Designing a minibinder against an RrF2 family regulator

The target is an RrF2 family transcriptional regulator from Gemmatimonas sp., possibly just one domain of the protein.

Target sequence: MDTRFATAIHILVLLHTERRGLASEVIARSVQSNPTRVRALLAQLGAAGMTTGVRGRQGGTFLNRALDTMSLRDVYHAIYDEPVLLPMHEPDPHCPVGRQVPLALFAPFHMAECVLETSLSETTVAEVAAAVAGANTRERERERERERERERERERERERERERAHRQRR

The site is mostly helical, and the binder is a 71-residue miniprotein that meets it with two helices.

Starting binder: MKRLIRRTIRASKDLRRYHDRRFERNIEAARARGDDELLDAIEKKSRRYRNRHRRILRKLKRLLAEPEAQA

Predicted complex (target, then binder):
Amino acid sequence: MDTRFATAIHILVLLHTERRGLASEVIARSVQSNPTRVRALLAQLGAAGMTTGVRGRQGGTFLNRALDTMSLRDVYHAIYDEPVLLPMHEPDPHCPVGRQVPLALFAPFHMAECVLETSLSETTVAEVAAAVAGANTRERERERERERERERERERERERERERAHRQRR
Amino acid sequence: MKRLIRRTIRASKDLRRYHDRRFERNIEAARARGDDELLDAIEKKSRRYRNRHRRILRKLKRLLAEPEAQA
């Protein structure tokens, strides 16, 4: 299975975070893909009005809409054309069970597709970007606290060494 | 089963409304850019989605109208 949906969301968050035009090569580095695959995704996002390309030295790919106007459902439909989540088989029409099973499954299979879409509609790309930013902030705070703790421990070690040396009068 | 079919009809109508709005937005954007190839592609896709949703709703309504099996 492919990861194009998640990669497309990553690209949108990256463009939002960097607040400048990005070359396909820069984007490809971040998502650990190649520029050709990135350009294909950007073409799909562009066709959906989500990104735009600008030529020239100060160019690159930019966001074309605010992230709070895009749900995950919008991105899903930018990347996949008529996805079939639960495809139906083609049974023998002369079998009574075979004639009835697809009819019995039609409503529950379609409902499952609707539930997926409703679920994706409840999260904006802006909320994903906010979660990423918040996590990075917490990570930086934890690292600062760990460094302060290491400094306090090193100072305690120096104090113990000074006390030991003082007690040894020779 | 009937309760599930009724719920599914409501969910399907909501999804159709979302797609109608999505395609209207994409058509307006393509027109504003003057991108006739993109506009043509979006209109063809819109027709496919509309026809698919019409068939789904018709089938769900047909299933809802069928008599329930004897207990």

On the target, Phe106, Ala107, Pro108, Met111 and Cys114 offer nonpolar surface around His110. Arg73, Asp74, His77, Asp81, Glu82, Glu113 and Glu117 supply polar and charged groups. Every structure and binding outcome here comes from computation, and nothing has been measured. Each mutant is made from and compared with the incumbent, the best design so far. Substitutions always refer to the binder.

Mutant 1. Thr8→Val/Ala11→Glu/Arg22→Gly/Asn26→Val. Thr8 rests on target Ala107, His110 and Met111, Ala11 on Met111 and Cys114, and Arg22 on His77, while Asn26 grazes target Ala48. Predicted affinity falls sharply, and no reliable pose emerges. A carboxylate against nonpolar surface and a helix-loosening glycine are both plausible causes.

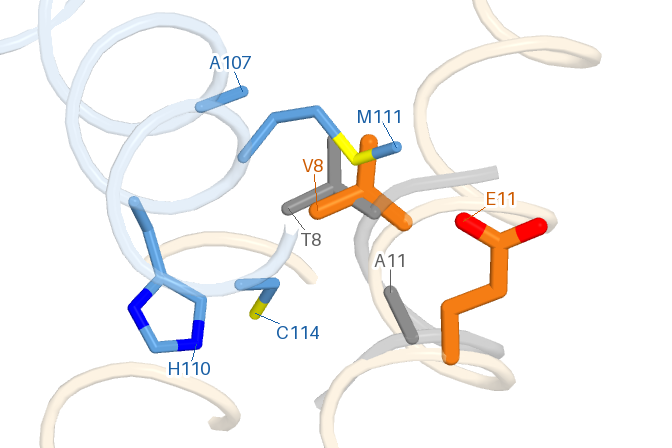
Thr8→Val/Ala11→Glu, laid onto the earlier pose, near target Ala107, His110, Met111 and Cys114, with old side chains gray, new ones orange and target residues blue. Only one of the repeated predictions is pictured each time, with dashes for its possible hydrogen bonds; some don't hold up in repeat predictions, and the text doesn't count them.

Mutant 2. Thr8→Leu/Tyr18→Glu/Arg22→Thr/Lys59→Glu. Besides changing Thr8 and Arg22, this replaces Tyr18, which lies against target Arg73 and His77 and hydrogen-bonds to Asp74, and Lys59, which leans on target Phe106. The mutant scores far below the incumbent. Its placement is uncertain, but swapping a hydrogen-bond donor for an acid near target Asp74 could be costly.

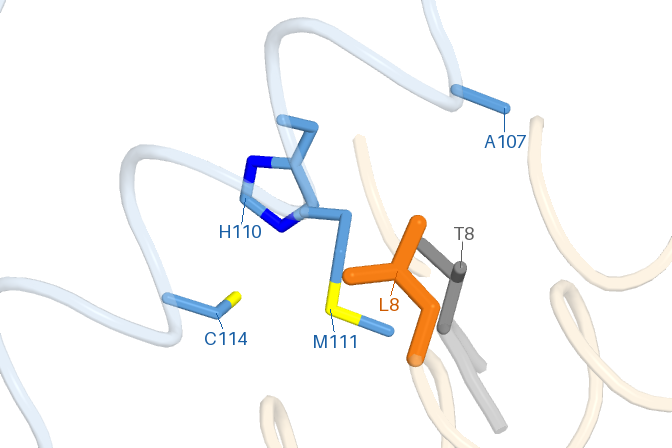
Thr8→Leu beside target Ala107, His110, Met111 and Cys114.

Mutant 3. Tyr18→Lys/Ile56→Ser. Tyr18 engages target Arg73, Asp74 and His77, and Ile56 covers target Phe106 and His110. The pair is predicted to weaken binding. The binder shifts: Lys18 hydrogen-bonds to target Ser121, Ser56 only brushes the isoleucine's partners, and binder His19 and Arg22 leave target His77. Losing bulky side chains on both helices probably unseats it.

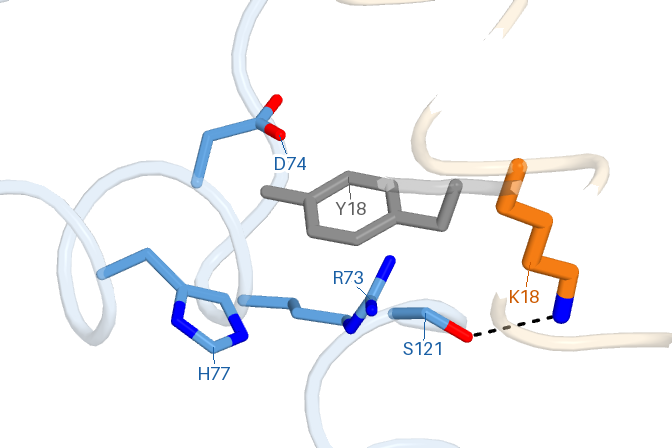
Tyr18→Lys with target Arg73, Asp74, His77 and Ser121.

Mutant 4. Tyr18→Phe/Lys45→Leu/Tyr49→Trp/Arg52→Lys. Along with Tyr18, this changes Lys45, which skims target Asp81; Tyr49, which contacts target Glu82 and hydrogen-bonds to its backbone; and Arg52, which pairs with target Glu113. Predicted affinity falls. Leu45 and Trp49 find packing around target Glu82, but Phe18 cannot hydrogen-bond to target Asp74, Lys52 loses its partner, and binder Arg48 releases target Asp81. The added packing apparently cannot repay these polar losses.

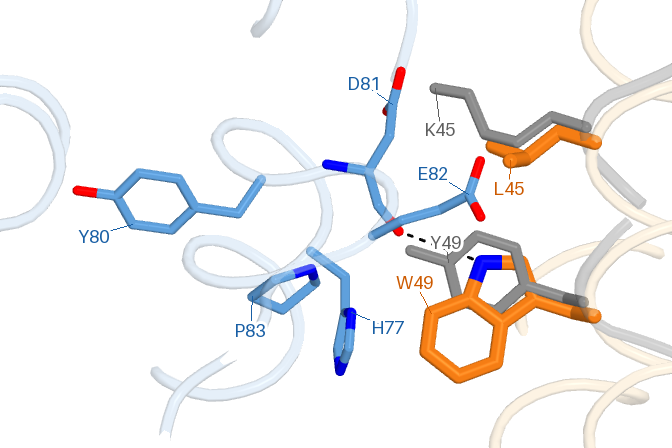
Tyr49→Trp/Lys45→Leu among target His77, Tyr80, Asp81, Glu82 and Pro83.

Mutant 5. Leu15→Tyr/Tyr18→Phe/Ile56→Val/Leu60→Ile. Leu15 touches target Glu117, Tyr18 bonds to Asp74, and Ile56 and Leu60 share Phe106. The result scores far below the incumbent and has no dependable pose. Though mostly conservative, the substitutions remove a hydroxyl and reshape several packing surfaces, so small penalties may accumulate.

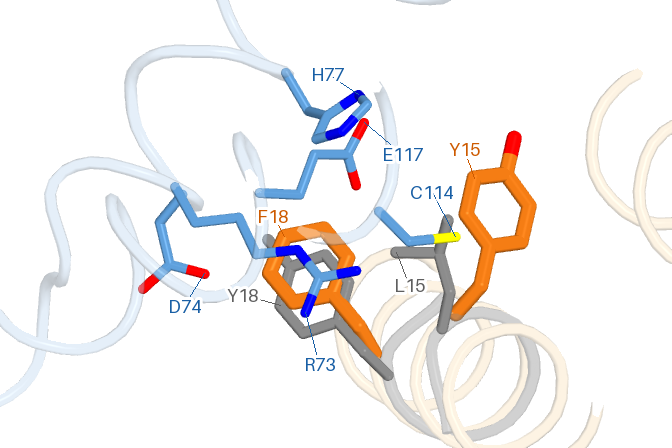
Tyr18→Phe/Leu15→Tyr near target Arg73, Asp74, His77, Cys114 and Glu117.

Mutant 6. Ile5→Leu/Arg7→Lys/Ala11→Leu/Lys59→Tyr. Ile5 and Arg7 lightly touch target Ala107 and Met111 respectively, Ala11 sits against Met111 and Cys114, and Lys59 against Phe106. A large drop in predicted affinity follows. Leu11 keeps alanine's partners and Tyr59 adds a hydrogen bond to the target's Leu103 backbone, yet binder Leu4 loses target Pro108 and binder Tyr49 loses target Glu82. Extra bulk at position 11 may disturb the fit elsewhere.

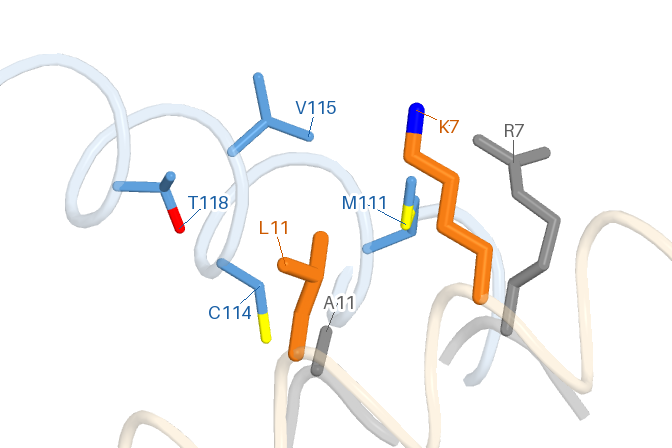
Ala11→Leu/Arg7→Lys facing target Met111, Cys114, Val115 and Thr118.

Mutant 7. Leu4→Arg/Leu38→Lys. Leu4 nestles against target Pro108 and Met111, and Leu38 against target Ala47. Predicted affinity falls. Neither new side chain holds a lasting contact, probably because these nonpolar spots offer a charge nothing in return for shedding water.

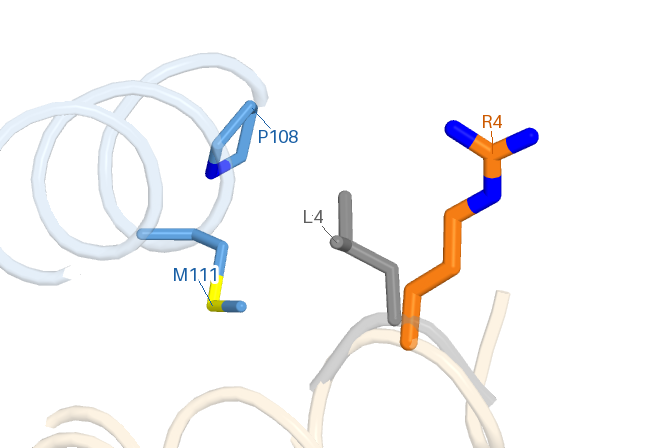
Leu4→Arg beside target Pro108 and Met111.

Mutant 8. Thr8→Leu/Leu15→Gln/Asn26→Met/Asp40→Ala. Thr8 meets target Ala107, His110 and Met111, Leu15 meets Glu117, Asn26 grazes Ala48, and Asp40 has no regular partner. This mutant scores below the incumbent. Leu8 retains threonine's contacts and Met26 settles on target Ala48, but Gln15 makes only glancing contact. Binder Ser12 loses its hydrogen bond to target His110, and binder Ala11 loses target Met111, suggesting that leucine crowds its neighbours.

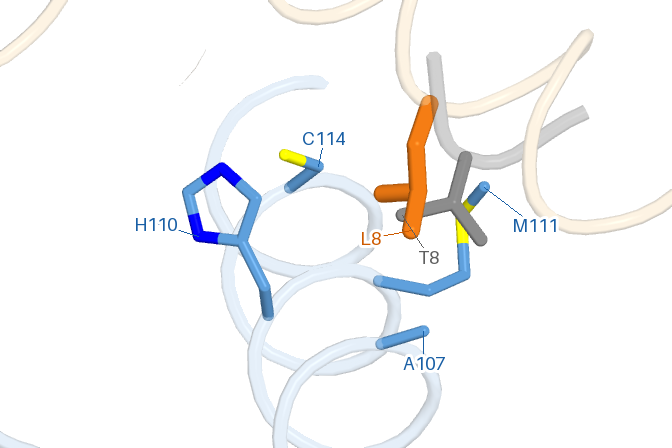
Thr8→Leu against target Ala107, His110, Met111 and Cys114.

Mutant 9. Arg25→Gln/Lys45→Phe/Arg48→Ala/Tyr49→Met. Arg25 forms a salt bridge with target Asp74, despite lying near target Arg65, and Arg48 bridges to target Asp81 and Glu82. Lys45 and Tyr49 border that same acidic loop. The set is predicted to weaken binding greatly. Gln25 and Ala48 of the binder lose touch, while Phe45 and Met49 turn to target His77. Stripping positive charge from opposite these acids is the likely cost.

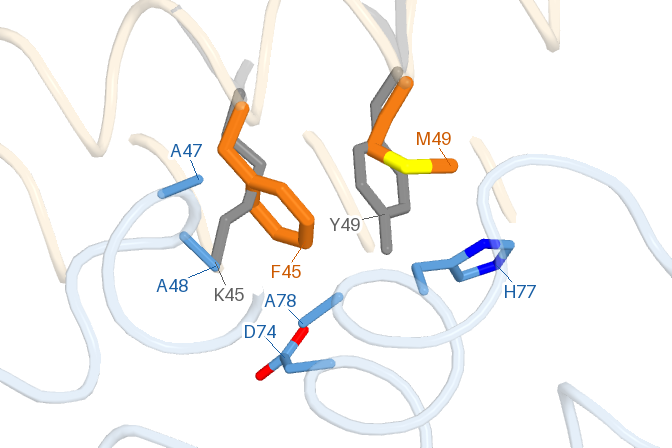
Tyr49→Met/Lys45→Phe, with the old binder laid onto the new pose, near target Ala47, Ala48, Asp74, His77 and Ala78.

Mutant 10. Ala11→Ser/Arg33→Phe/Arg48→Met/Tyr49→Met. Ala11 faces target Met111 and Cys114, Arg33 brushes Gly46, and Arg48 and Tyr49 hold the acidic loop. Predicted affinity falls steeply. Ser11 keeps its contacts and Met49 still touches target Glu82, but Phe33 and Met48 find no stable partner. As in mutant 9, the missing Arg48 salt bridges are a reasonable suspect.

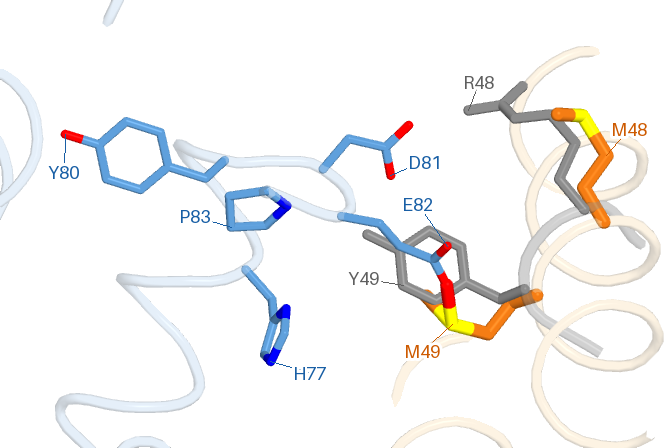
Tyr49→Met/Arg48→Met near target His77, Tyr80, Asp81, Glu82 and Pro83.

Mutant 11. Leu15→Met/Leu60→Pro. Leu15 lies on target Glu117, and Leu60 on Phe106 and Ala107. The pair scores below the incumbent. Met15 extends to target Cys114, and Pro60 contacts target Leu103 and Phe106, but binder Leu4 and Thr8 slip off target Met111. Proline may distort the second helix and so displace the first.

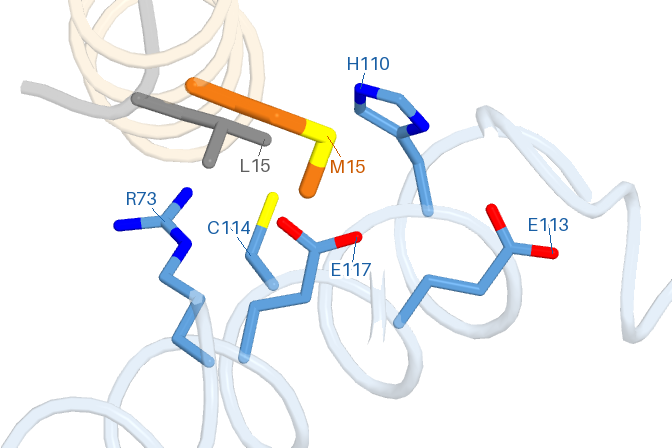
Leu15→Met among target Arg73, His110, Glu113, Cys114 and Glu117.

Mutant 12. Ser12→Thr/Tyr49→Val. Ser12 hydrogen-bonds to target His110, and Tyr49 contacts target Glu82 and its backbone. Predicted affinity rises, and this mutant becomes the incumbent. Thr12 preserves its hydrogen bond, Val49 touches target Glu82 without one, and binder Leu15 now reaches target Cys114. Compact, branched side chains may let the helices seat more closely, though neither substitution can be credited alone.

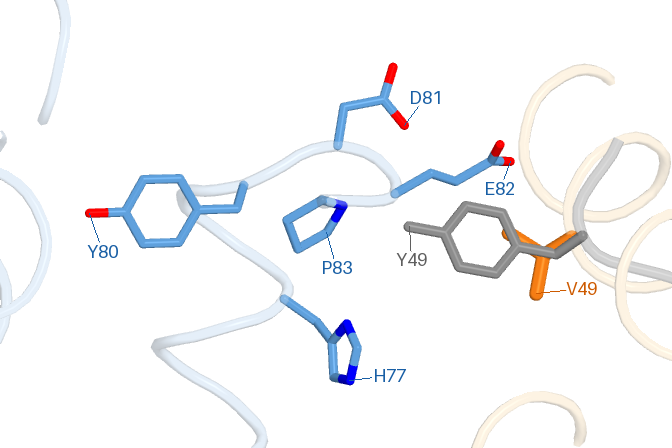
Tyr49→Val near target His77, Tyr80, Asp81, Glu82 and Pro83.

Mutant 13. Leu15→Asp/His19→Asn/Asp20→Arg/Ala29→Asn. Leu15 contacts target Cys114 and Glu117, His19 contacts His77, Ala29 skims Gly49, and Asp20 has no consistent partner. The combination is predicted to strengthen binding and takes over as incumbent. Asp15 forms a salt bridge with target Arg73, although it lies near the like-charged Glu117. Asn19 eases off target His77, Asn29 rests on target Gly49, and Arg20 stays unengaged. Binder Arg22 takes over from binder Arg48 in pairing with target Glu82. The new charge pairing plausibly helps, but no single substitution is isolated.

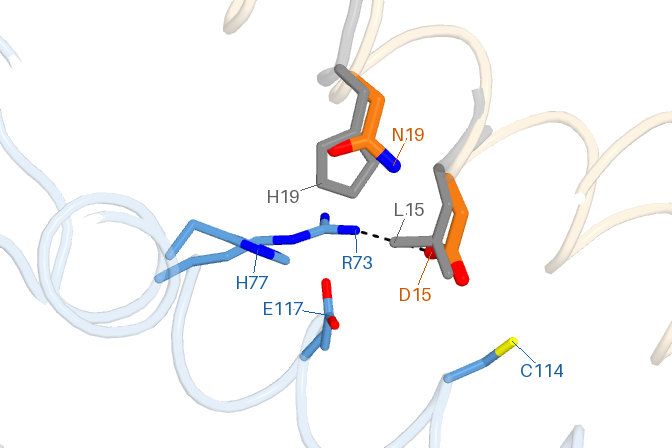
Leu15→Asp/His19→Asn with target Arg73, His77, Cys114 and Glu117.

Mutant 14. Arg22→Lys/Val49→Met. Arg22 now lies along target His77 and bridges to Glu82, which Val49 also touches. The mutant scores far below the incumbent. Lys22 merely grazes target Asp74 and His77, and Met49 moves to His77, so both abandon Glu82. Lysine keeps the charge but probably lacks the reach and flat guanidinium group needed here.

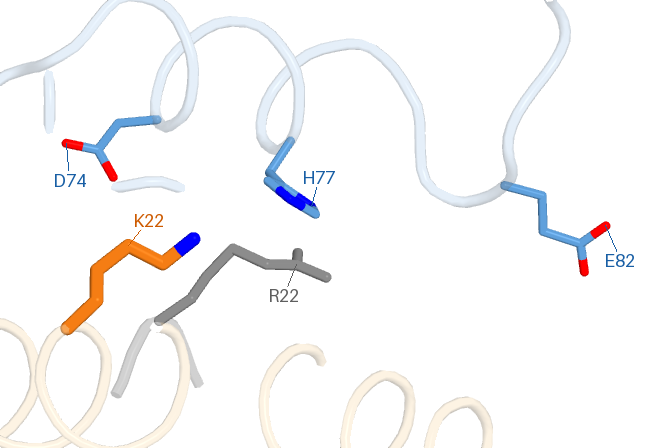
Arg22→Lys near target Asp74, His77 and Glu82.

Mutant 15. Met1→Lys/Arg25→Asn/Arg33→Leu/Ile56→Phe. Met1 brushes target Ala104, Arg25 pairs with Asp74, Arg33 now hydrogen-bonds to the Gly46 backbone, and Ile56 covers Phe106 and His110. Predicted affinity falls. Phe56 keeps those partners, but Lys1 and Asn25 disengage, Leu33 cannot make the hydrogen bond, and binder Arg48 loses target Asp81. The polar losses seem the likeliest explanation.

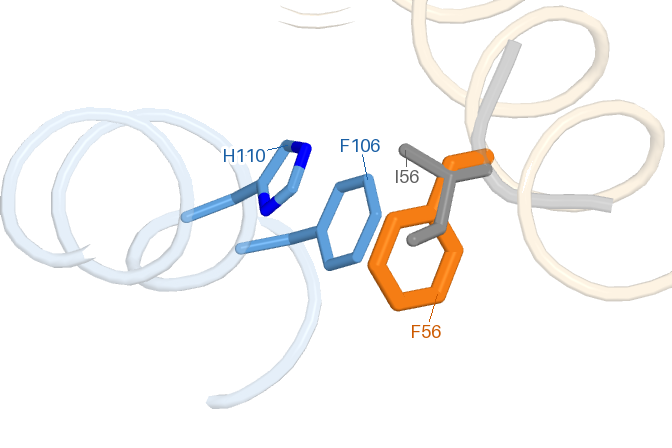
Ile56→Phe against target Phe106 and His110.

Mutant 16. Arg22→Trp/Arg33→Asn. Arg22 holds target His77 and Glu82, and Arg33 the target's Gly46 backbone. These substitutions are predicted to weaken binding. Trp22 spreads over target Asp74, His77 and Ala78, while Asn33 loses contact. Binder Arg48 regains target Glu82, but binder Lys45 loses its salt bridge to target Asp81. Broader packing does not appear to replace the arginines' polar bonds.

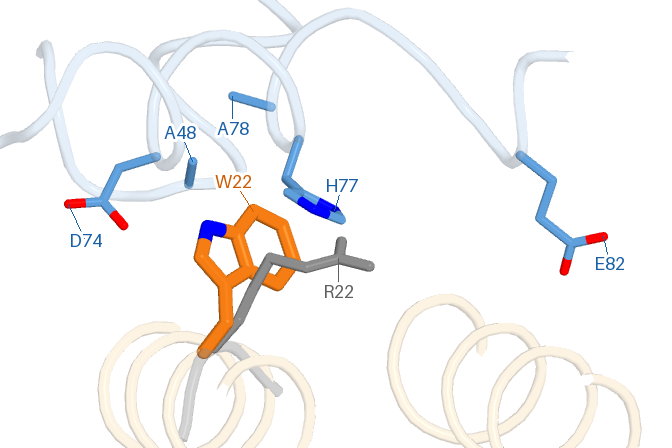
Arg22→Trp among target Ala48, Asp74, His77, Ala78 and Glu82.

The best design overall is mutant 13, carrying Ser12→Thr/Leu15→Asp/His19→Asn/Asp20→Arg/Ala29→Asn/Tyr49→Val. It scores far above the starting binder, and its interface is predicted with confidence.

Final binder: MKRLIRRTIRATKDDRRYNRRRFERNIENARARGDDELLDAIEKKSRRVRNRHRRILRKLKRLLAEPEAQA

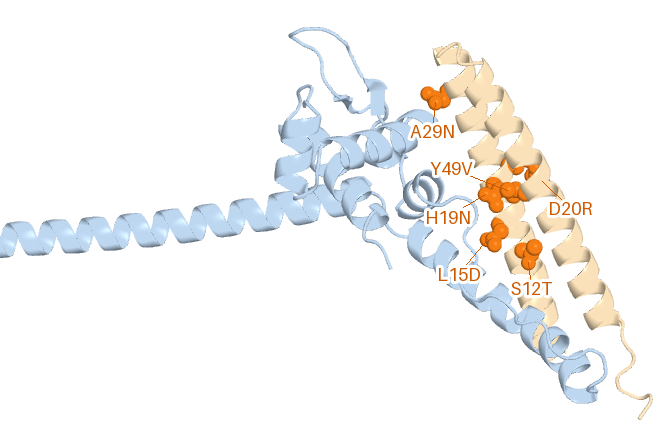
The final complex, with the target pale blue, the binder pale orange and side chains that differ from the start as orange spheres.

The predictions favor a binder that matches both the nonpolar and the charged parts of this site, although every mutant combines substitutions and individual preferences remain inferences. Against target Pro108, His110, Met111 and Cys114, they favor leucine at binder position 4, small side chains such as Thr8 and Ala11, and a hydroxyl at 12 to bond with His110. Around target Phe106, they favor the packing of binder Ile56, Lys59, Leu60 and Leu63. At the other end, binder Leu38 covers target Ala47.

In the charged region, the favored binder has an acid at 15 for target Arg73, and tyrosine at 18, whose ring lies on Arg73 and His77 while its hydroxyl reaches Asp74. Positive side chains answer the target's acids: Arg22 for Glu82, Arg25 for Asp74, Lys45 and Arg48 for Asp81, and Arg52 for Glu113. Binder Arg33 holds the target's Gly46 backbone, and a compact valine suits binder position 49. The predictions argue against charges on the nonpolar spots, extra bulk at binder positions 8 and 11, glycine or proline within the helices, and giving up the interface arginines or the Tyr18 hydroxyl in exchange for more packing.